# Designing a nanobody against XisI

The target is XisI, a protein from Cyanobacteriota; the sequence used here may be a single domain of it.

Target sequence: MDSLDNYYEVIKSILVEYAKLPYAHGKLERKLVIGEDRRNYVLLTVGELKGKRVHSCIVHLEVVGDKIWIHEDGLEDGITDDLLRAGIPQNKIVLGFYLPHIRRYTEFAVN

The binder is a nanobody of 113 residues. Numbering runs sequentially along each chain and follows no antibody scheme.

Starting nanobody: QVQLQESGGGLVQAGGSLRLSCAASGNTAGIKEMGWYRQAPGKEREFVAAINGYKIPPYADSVKGRFTISRDNAKNTVYLQMNSLKPEDTAVYYCASSNEEYWGQGTQVTVSS

Here is the predicted structure of the unmutated complex.
């Protein structure tokens, strides 16, 4: 039984490191938002670029049952290697940004 | 609105290669995942390959090892390199977003024996 607390520590540790990365453009920053139930984790880009407001999702992870769903993964190399390196098994990760019929062709769980 | 446009299809002999391109335009900011599908005459459309920034893209079993999907984020373009083509690969190839909400018009690939 994977504990919610273990997933929280792993996910928070990974996403805090991404949130520390600087932007070349001085009015952009990353913000990590964690739901109070410790199930939703959202890394955002927020700020201003060339006079326009920027607000976009870089990563969205959700703990559903005993699995980590990746709803959004805009990182250059993806977040799955970080999860695997931290000890999360392949069968506990779901690539939620793919439809179910595509997920069966991945190395991760279908649901 | 998003528009997807395939190109690079054509006639090729068995054993040959083709490279398909899918250029995305319009409001593409929310489109992170792209894929290729194909439909042969009289058959249902089938999944070929998909790409996100993920290192190992998923492929249908029938094309694994012969086809490679890749992406140029600066050009908002996804490619499908098709090697060792077989007559069974003859189909209209479609580019689509991962939620299958946006589709291209398709490009014909014909592999002669």
């Amino acid at each position: 039984m994977d504990s919610l607390d273990n997933y929280y520590e792993v996910i928070k540790s990974i996403l805090v490191e991404y949130a520390k990365l600087p932007y070349a453009h001085g009015k952009l920053e990353r913000k990590l938002v964690i739901g109070e139930d410790r199930r939703n984790y959202v890394l955002l880009t927020v700020g201003e670029l060339k006079g326009k407001r920027v607000h976009s999702c870089i990563v969205h992870l959700e703990v559903v049952g005993d699995k980590i769903w990746i709803h959004e993964d805009g990182l250059e190399d993806g977040i799955t290697d970080d999860l695997l390196r931290a000890g999360i098994p392949q069968n506990k990760i779901v690539l939620g940004f793919y439809l179910p019929h595509i997920r069966r062709y991945t190395e991760f769980a279908v649901n | 609105q998003v528009q997807l446009q395939e190109s690079g299809g054509g006639l090729v002999q068995a054993g040959g290669s083709l490279r398909l391109s899918c250029a995305a335009s319009g409001n593409t900011a929310g489109i992170k995942e792209m894929g290729w599908y194909r439909q042969a005459p009289g058959k249902e459309r089938e999944f070929v390959a998909a790409i996100n920034g993920y290192k190992i893209p998923p492929y249908a079993d029938s094309v694994k090892g012969r086809f490679t999907i890749s992406r140029d984020n600066a050009k908002n373009t996804v490619y499908l390199q098709m090697n060792s083509l077989k007559p069974e690969d003859t189909a209209v190839y479609y580019c689509a977003s991962s939620n299958e909400e946006y589709w291209g018009q398709g490009t014909q690939v014909t592999v002669s024996s």

The site on the target includes an acidic strand and loop, from Glu72 to Gly78, and a largely hydrophobic surface formed by Phe97, Tyr98, Leu99, Ile102 and Tyr105. All structures and binding outcomes here are computational estimates, and none has been measured.

Each trial makes substitutions in the parent, the best nanobody so far, and is compared with it.

## Trial 1: Ala50 to Phe, Tyr59 to Phe, Glu100 to Gly

What happens when CDR2 gains a ring and loses a hydroxyl while CDR3 loses an acid?

Result: Computed binding goes down, and the parent stays. In the parent, Ala50 rests on the target's Tyr98, Tyr59 grazes its Tyr105, and Glu100 lies against its Leu99 and hydrogen-bonds to His101. The variant has no reliable pose, so its contacts cannot tell us which substitution matters.

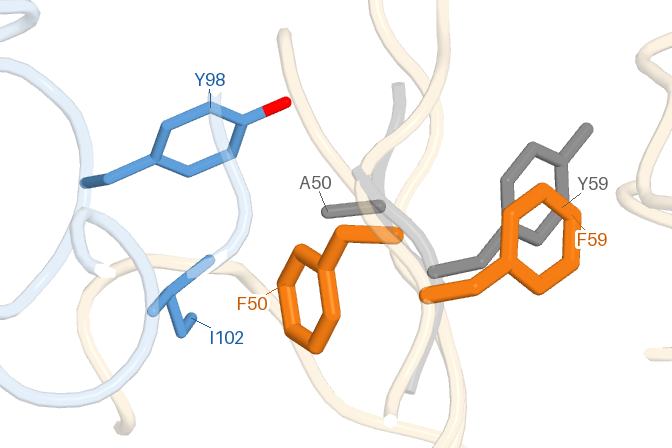
Ala50 to Phe and Tyr59 to Phe near target Tyr98 and Ile102, with old side chains gray, new ones orange and target residues blue. The close-ups each come from a single predicted structure, whose polar contacts are dashed; some don't hold up in repeat predictions, and the text doesn't count them.

## Trial 2: Ala50 to Gly, Gly53 to Ser

Can glycine move from one CDR2 position to another?

Result: The pair is predicted to be very harmful and is dropped. Gly50 lacks the methyl that met the target's Tyr98, and Ser53 adds a side chain where glycine skimmed its Glu76, Asp77 and Gly78. Both could alter the loop's flexibility, but without a dependable pose the cause stays open.

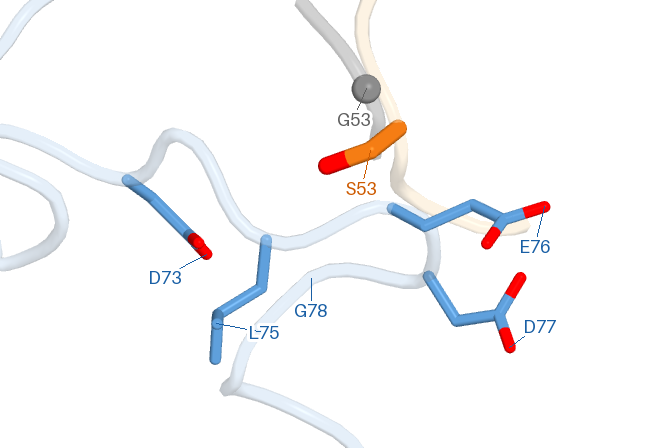
Gly53 to Ser beside target Asp73 and Leu75 through Gly78.

## Trial 3: Asn52 to Ile, Lys55 to Arg

How does CDR2 fare with a branched hydrocarbon and a different base?

Result: Computed binding is about unchanged, so the parent is kept. Asn52 lay against the target's Phe97, and Ile52 reaches Tyr98 too. Lys55 met the target's Asp77 and Asp81, whereas Arg55 contacts Phe97 and hydrogen-bonds to the Asp73 backbone. The pose shifts and the binder's Lys32, Glu33 and Ala50 lose packing, which may cancel the gains.

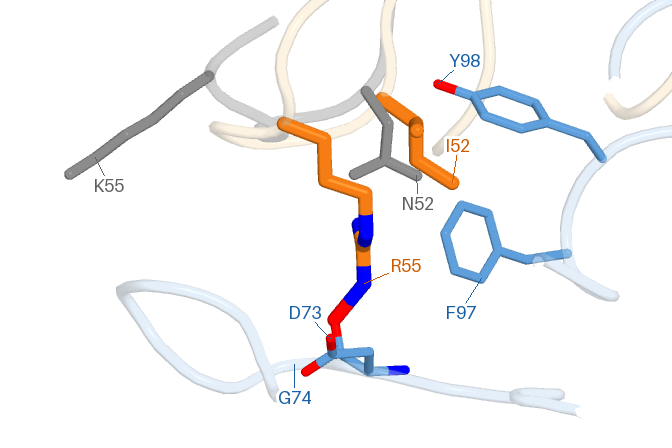
Lys55 to Arg and Asn52 to Ile near target Asp73, Gly74, Phe97 and Tyr98, with the old binder overlaid on the new pose.

## Trial 4: Ala50 to Arg, Tyr59 to Phe

What if position 50 carries a long, charged side chain and position 59 a plain ring?

Result: This variant is predicted to bind much worse and is set aside. No trustworthy pose emerges. Arginine may be awkward where alanine sat against the target's Tyr98, but the hydroxyl of the binder's Tyr59 goes at the same time.

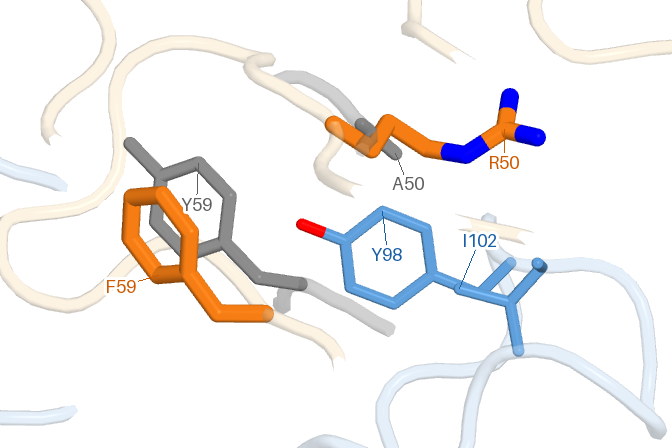
Ala50 to Arg and Tyr59 to Phe near target Tyr98 and Ile102.

## Trial 5: Glu33 to Asp, Tyr59 to Phe, Ser98 to Arg

What follows from a shorter acid in CDR1, phenylalanine in CDR2 and a base in CDR3?

Result: The set is predicted to be harmless but no help, and the parent remains. The binder's Ser98 made only glancing contacts, while Arg98 forms a salt bridge with the target's Glu72 and leans on Phe97. However, Asp33 loses the contacts Glu33 had with the target's Phe97 and Tyr98, so this looks like an even trade. Phe59 grazes the target's Tyr105 just as tyrosine did.

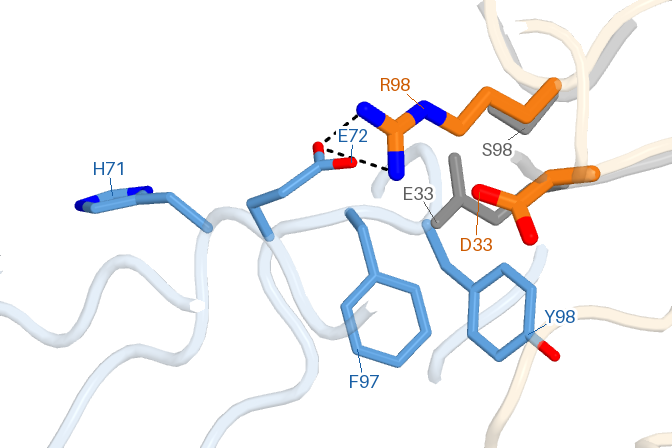
Ser98 to Arg and Glu33 to Asp near target His71, Glu72, Phe97 and Tyr98.

## Trial 6: Asn52 to Tyr, Lys55 to Arg

Suppose Arg55 is paired with an aromatic residue at 52?

Result: Computed binding goes up sharply, and this becomes the parent. The pose shifts. Where Asn52 met only the target's Phe97, Tyr52 lies against Asp73, Phe97 and Tyr98 and hydrogen-bonds to Glu72 and the Asp73 backbone. Its own backbone bonds to the target's Tyr98. Arg55 trades lysine's salt bridge with the target's Asp81 for one with Asp73.

Trial 3 differs only in having isoleucine at 52, so tyrosine makes the difference. A ring tipped with a hydroxyl probably suits this spot because it serves the aromatic and acidic surfaces together.

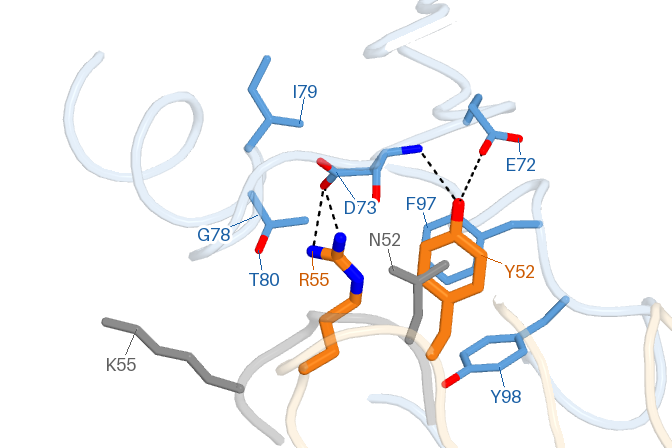
Asn52 to Tyr and Lys55 to Arg near target Glu72, Asp73, Phe97 and Tyr98.

## Trial 7: Gly53 to Arg

What does another arginine do in CDR2?

Result: It is predicted to be helpful and is carried forward. Gly53 had no lasting contact in this pose. Arg53 forms a salt bridge with the target's Glu72, hydrogen-bonds to the Asp73 backbone and lies along Asp73 and Gly74. Its positive charge and hydrogen-bond donors appear to complement this acidic stretch.

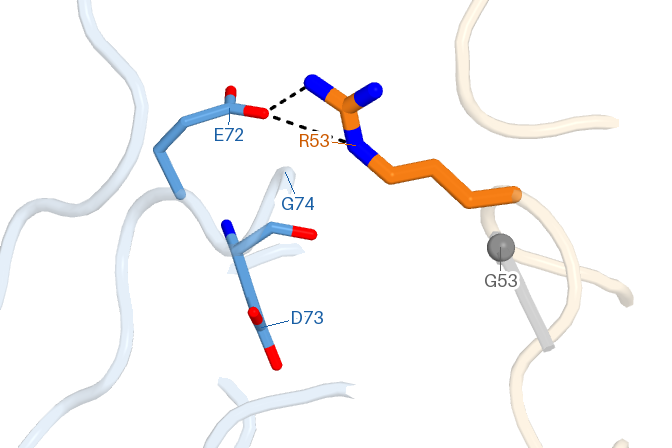
Gly53 to Arg beside target Glu72, Asp73 and Gly74.

## Trial 8: Tyr54 to Asn, Ile56 to Leu, Pro58 to Ala

What comes of reshaping the later part of CDR2?

Result: The variant is predicted to bind better and becomes the parent. Ile56 only brushed the target's Tyr98, but Leu56 makes a backbone hydrogen bond to it and nestles against Leu95 and Phe97. Of proline's contacts with the target's Tyr98, Ile102, Tyr105 and Thr106, Ala58 retains only Tyr105. Position 54 has no stable contact before or after. Leucine's fit is a plausible source of the gain, though no trial isolates it.

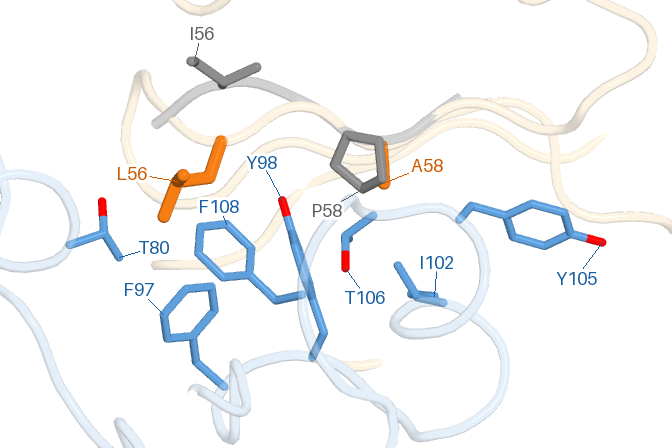
Pro58 to Ala and Ile56 to Leu near target Phe97, Tyr98, Ile102, Tyr105 and Thr106.

## Trial 9: Lys32 to His, Arg55 to Val, Asn99 to Ile

How does a less polar set of side chains perform across the three CDRs?

Result: These substitutions are expected to hurt a great deal and are not kept. His32 loses lysine's salt bridge with the target's Glu72. Val55 gives up arginine's salt bridge with the target's Asp73 and its bonds to the Asp73 and Leu75 backbones. Ile99 meets the target's Phe97 instead of Leu99, and the binder's Glu100 loses its hold on Leu99 and His101. Any of these losses could contribute.

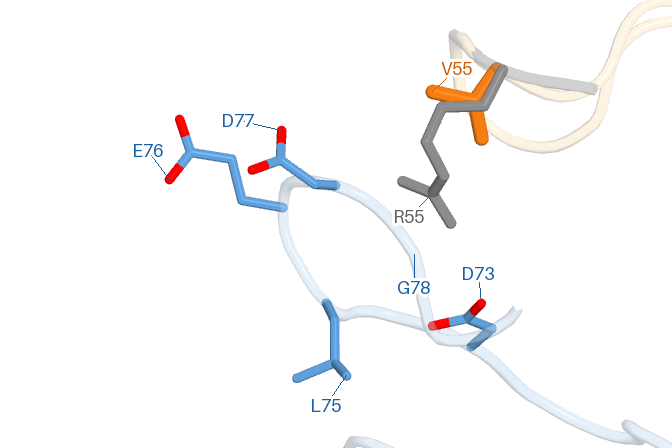
Arg55 to Val beside target Asp73 and Leu75 through Gly78.

## Trial 10: Lys32 to His

What does the CDR1 substitution do alone?

Result: It is predicted to be harmless, with no gain to displace the parent. The salt bridge to the target's Glu72 dwindles to a faint touch, yet seems dispensable, perhaps because the binder's Tyr52 and Arg53 also engage that acid. Trial 9's drop therefore more likely comes from position 55, position 99 or both.

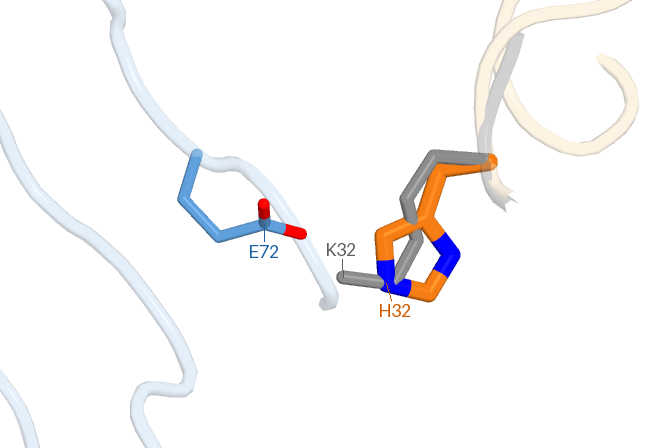
Lys32 to His beside target Glu72.

## Trial 11: Tyr52 to Ile

Can an aliphatic side chain stand in for tyrosine?

Result: Computed binding goes down steeply, so Tyr52 stays. Ile52 keeps the contacts with the target's Phe97 and Tyr98, including the backbone hydrogen bond, but loses Glu72 and Asp73. The binder's Arg53 also loses packing. Hydrophobic contact alone is apparently not enough here.

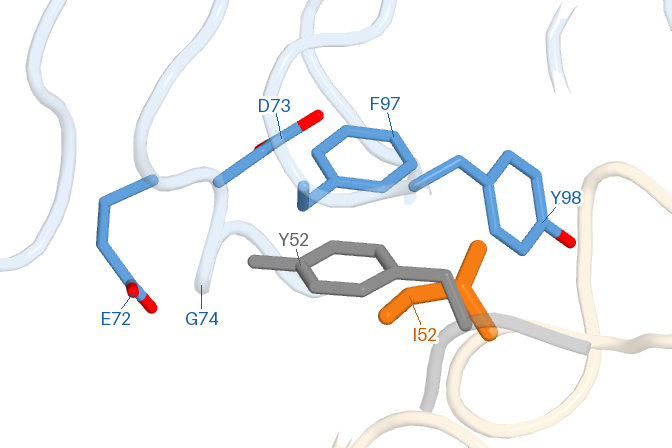
Tyr52 to Ile near target Glu72, Asp73, Gly74, Phe97 and Tyr98.

## Trial 12: Tyr52 to Glu

And what about an acid at the same position?

Result: Glutamate is predicted to be very harmful and is discarded. Like isoleucine, it holds the target's Phe97 and Tyr98 while losing Glu72 and Asp73. A carboxylate cannot ordinarily donate hydrogen bonds as tyrosine's hydroxyl does, and it may also repel those acids.

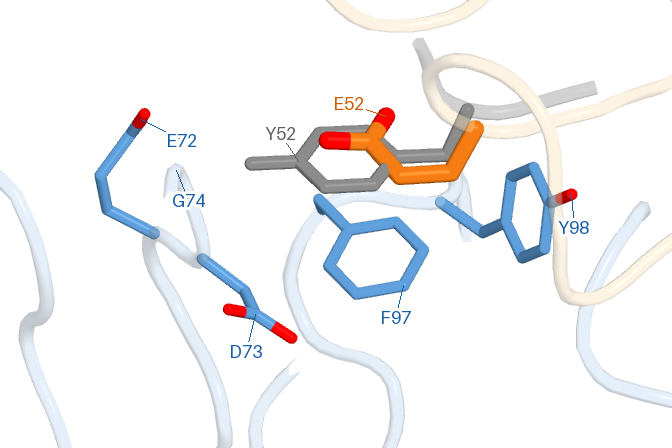
Tyr52 to Glu near target Glu72, Asp73, Gly74, Phe97 and Tyr98.

## Trial 13: Ala50 to Tyr, Tyr52 to Val

What if the tyrosine moves two places along CDR2?

Result: The move is expected to hurt severely, and the parent stands. Tyr50 touches the target's Tyr98 and Ile102, as alanine did, and adds a backbone hydrogen bond to Tyr98. Val52 still meets the target's Phe97 and Tyr98, but neither new residue reaches Glu72 or Asp73. That echoes trials 11 and 12, although Tyr50 may add its own cost.

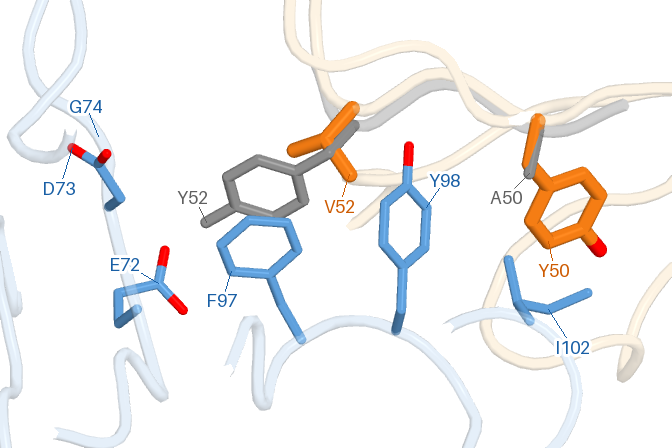
Tyr52 to Val and Ala50 to Tyr near target Glu72, Asp73, Phe97, Tyr98 and Ile102.

## Trial 14: Ala50 to Thr, Leu56 to Tyr

How do larger, hydroxyl-bearing residues behave at these positions?

Result: Computed binding hardly moves, and the parent is retained. Tyr56 keeps leucine's contacts, extends to the target's Thr80, and hydrogen-bonds to Asp73 and the Ile79 backbone. Meanwhile the binder's Tyr52 and Arg55 lose their bonds to the Asp73 backbone, and Thr50 keeps the target's Tyr98 but loses Ile102. New contacts seem to replace old ones without adding to them.

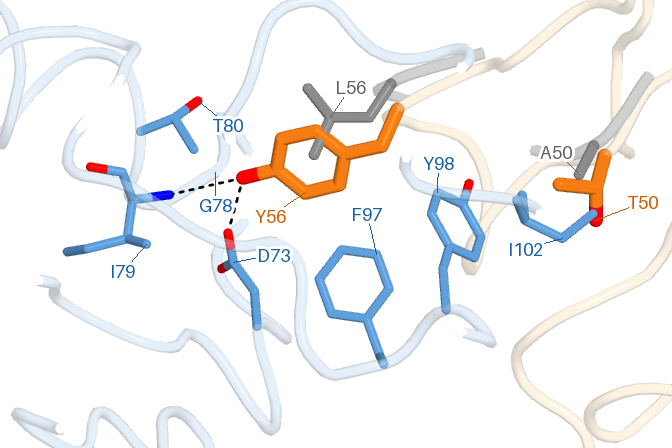
Leu56 to Tyr and Ala50 to Thr near target Asp73, Ile79, Thr80, Phe97, Tyr98 and Ile102.

## Trial 15: Lys32 to Arg, Ile51 to Trp, Arg53 to Lys

What happens when lysine and arginine trade places and position 51 grows?

Result: The design is predicted to bind far worse and is not adopted. Both bases still form salt bridges with the target's Glu72, but Lys53 lacks arginine's contacts with Asp73 and Gly74. The binder's Arg55 also loses its bonds to the target's Asp73 and Leu75, gaining one to the Asp77 backbone. Charge alone may not suffice, though bulky Trp51, which like isoleucine scarcely meets the target, could also be disturbing the loop.

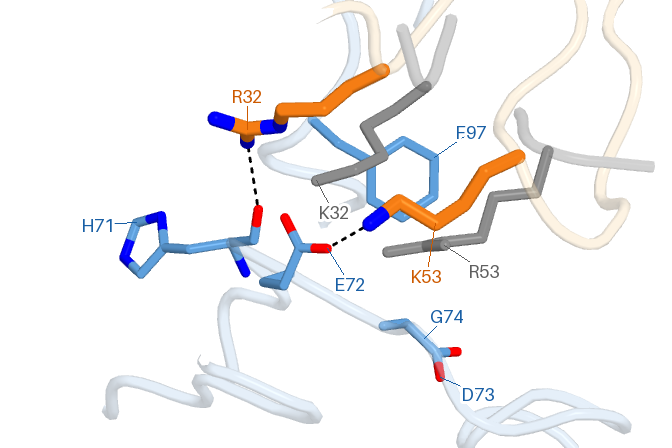
Arg53 to Lys and Lys32 to Arg near target His71, Glu72, Asp73, Gly74 and Phe97.

## Trial 16: Glu33 to Leu, Tyr52 to Asp

What is the effect of removing an acid from CDR1 and placing one in CDR2?

Result: Computed binding goes down a long way, leaving the parent in place. Leu33 adds the target's Phe97 to glutamate's contact with Tyr98. Asp52 retains only Phe97 of tyrosine's partners, and the binder's Arg53 loses its salt bridge with the target's Glu72. The earlier substitutions at 52 make aspartate the likelier cause.

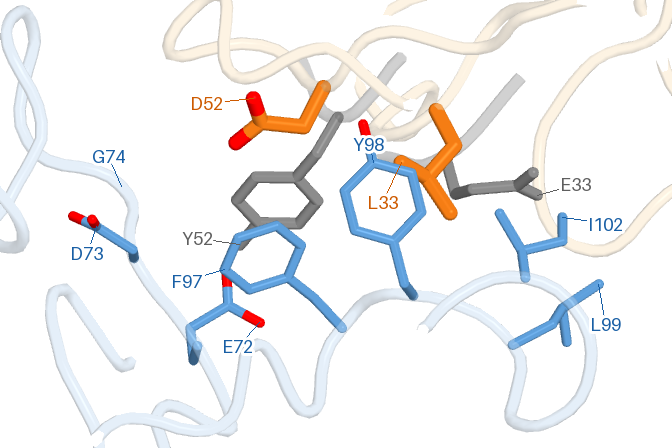
Tyr52 to Asp and Glu33 to Leu near target Glu72, Asp73, Phe97, Tyr98 and Leu99.

## The final design

The best design comes from trial 8 and is predicted to bind far better than the start, with a confidently modelled interface. It carries Asn52 to Tyr, Gly53 to Arg, Tyr54 to Asn, Lys55 to Arg, Ile56 to Leu and Pro58 to Ala, all in CDR2.

Final nanobody: QVQLQESGGGLVQAGGSLRLSCAASGNTAGIKEMGWYRQAPGKEREFVAAIYRNRLPAYADSVKGRFTISRDNAKNTVYLQMNSLKPEDTAVYYCASSNEEYWGQGTQVTVSS

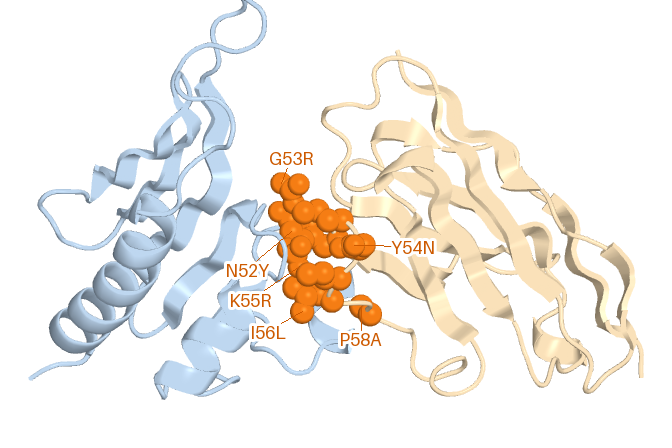
The final complex, with the target pale blue, the binder pale orange and side chains that differ from the start as orange spheres.

## What this target wants from a binder

The predictions favor a CDR2 that joins the target's acidic stretch to its aromatic surface. Tyrosine at binder position 52 has the strongest support, linking Glu72 and Asp73 with Phe97 and Tyr98. Arginine at 53 helps in the models on its own. Arginine at 55 and leucine at 56, tested only alongside other substitutions, engage the target's acidic loop and its Leu95 and Phe97, respectively.

Around this core, the binder's Phe47, Ala50 and Ala58 cover the target's Tyr98, Ile102 and Tyr105, while its Asn99 and Glu100 hold Leu99 and His101. The framework's Tyr37 and Lys64 bond to the target's His101 and Glu107. Binder position 32 tolerates histidine.

The predictions argue against aliphatic or acidic residues at 52, and against combinations that loosen the arginines' hold on the target's Asp73 without replacing it. They also suggest caution at 50, where only threonine appeared in a variant that matched its parent, although that position was never changed alone.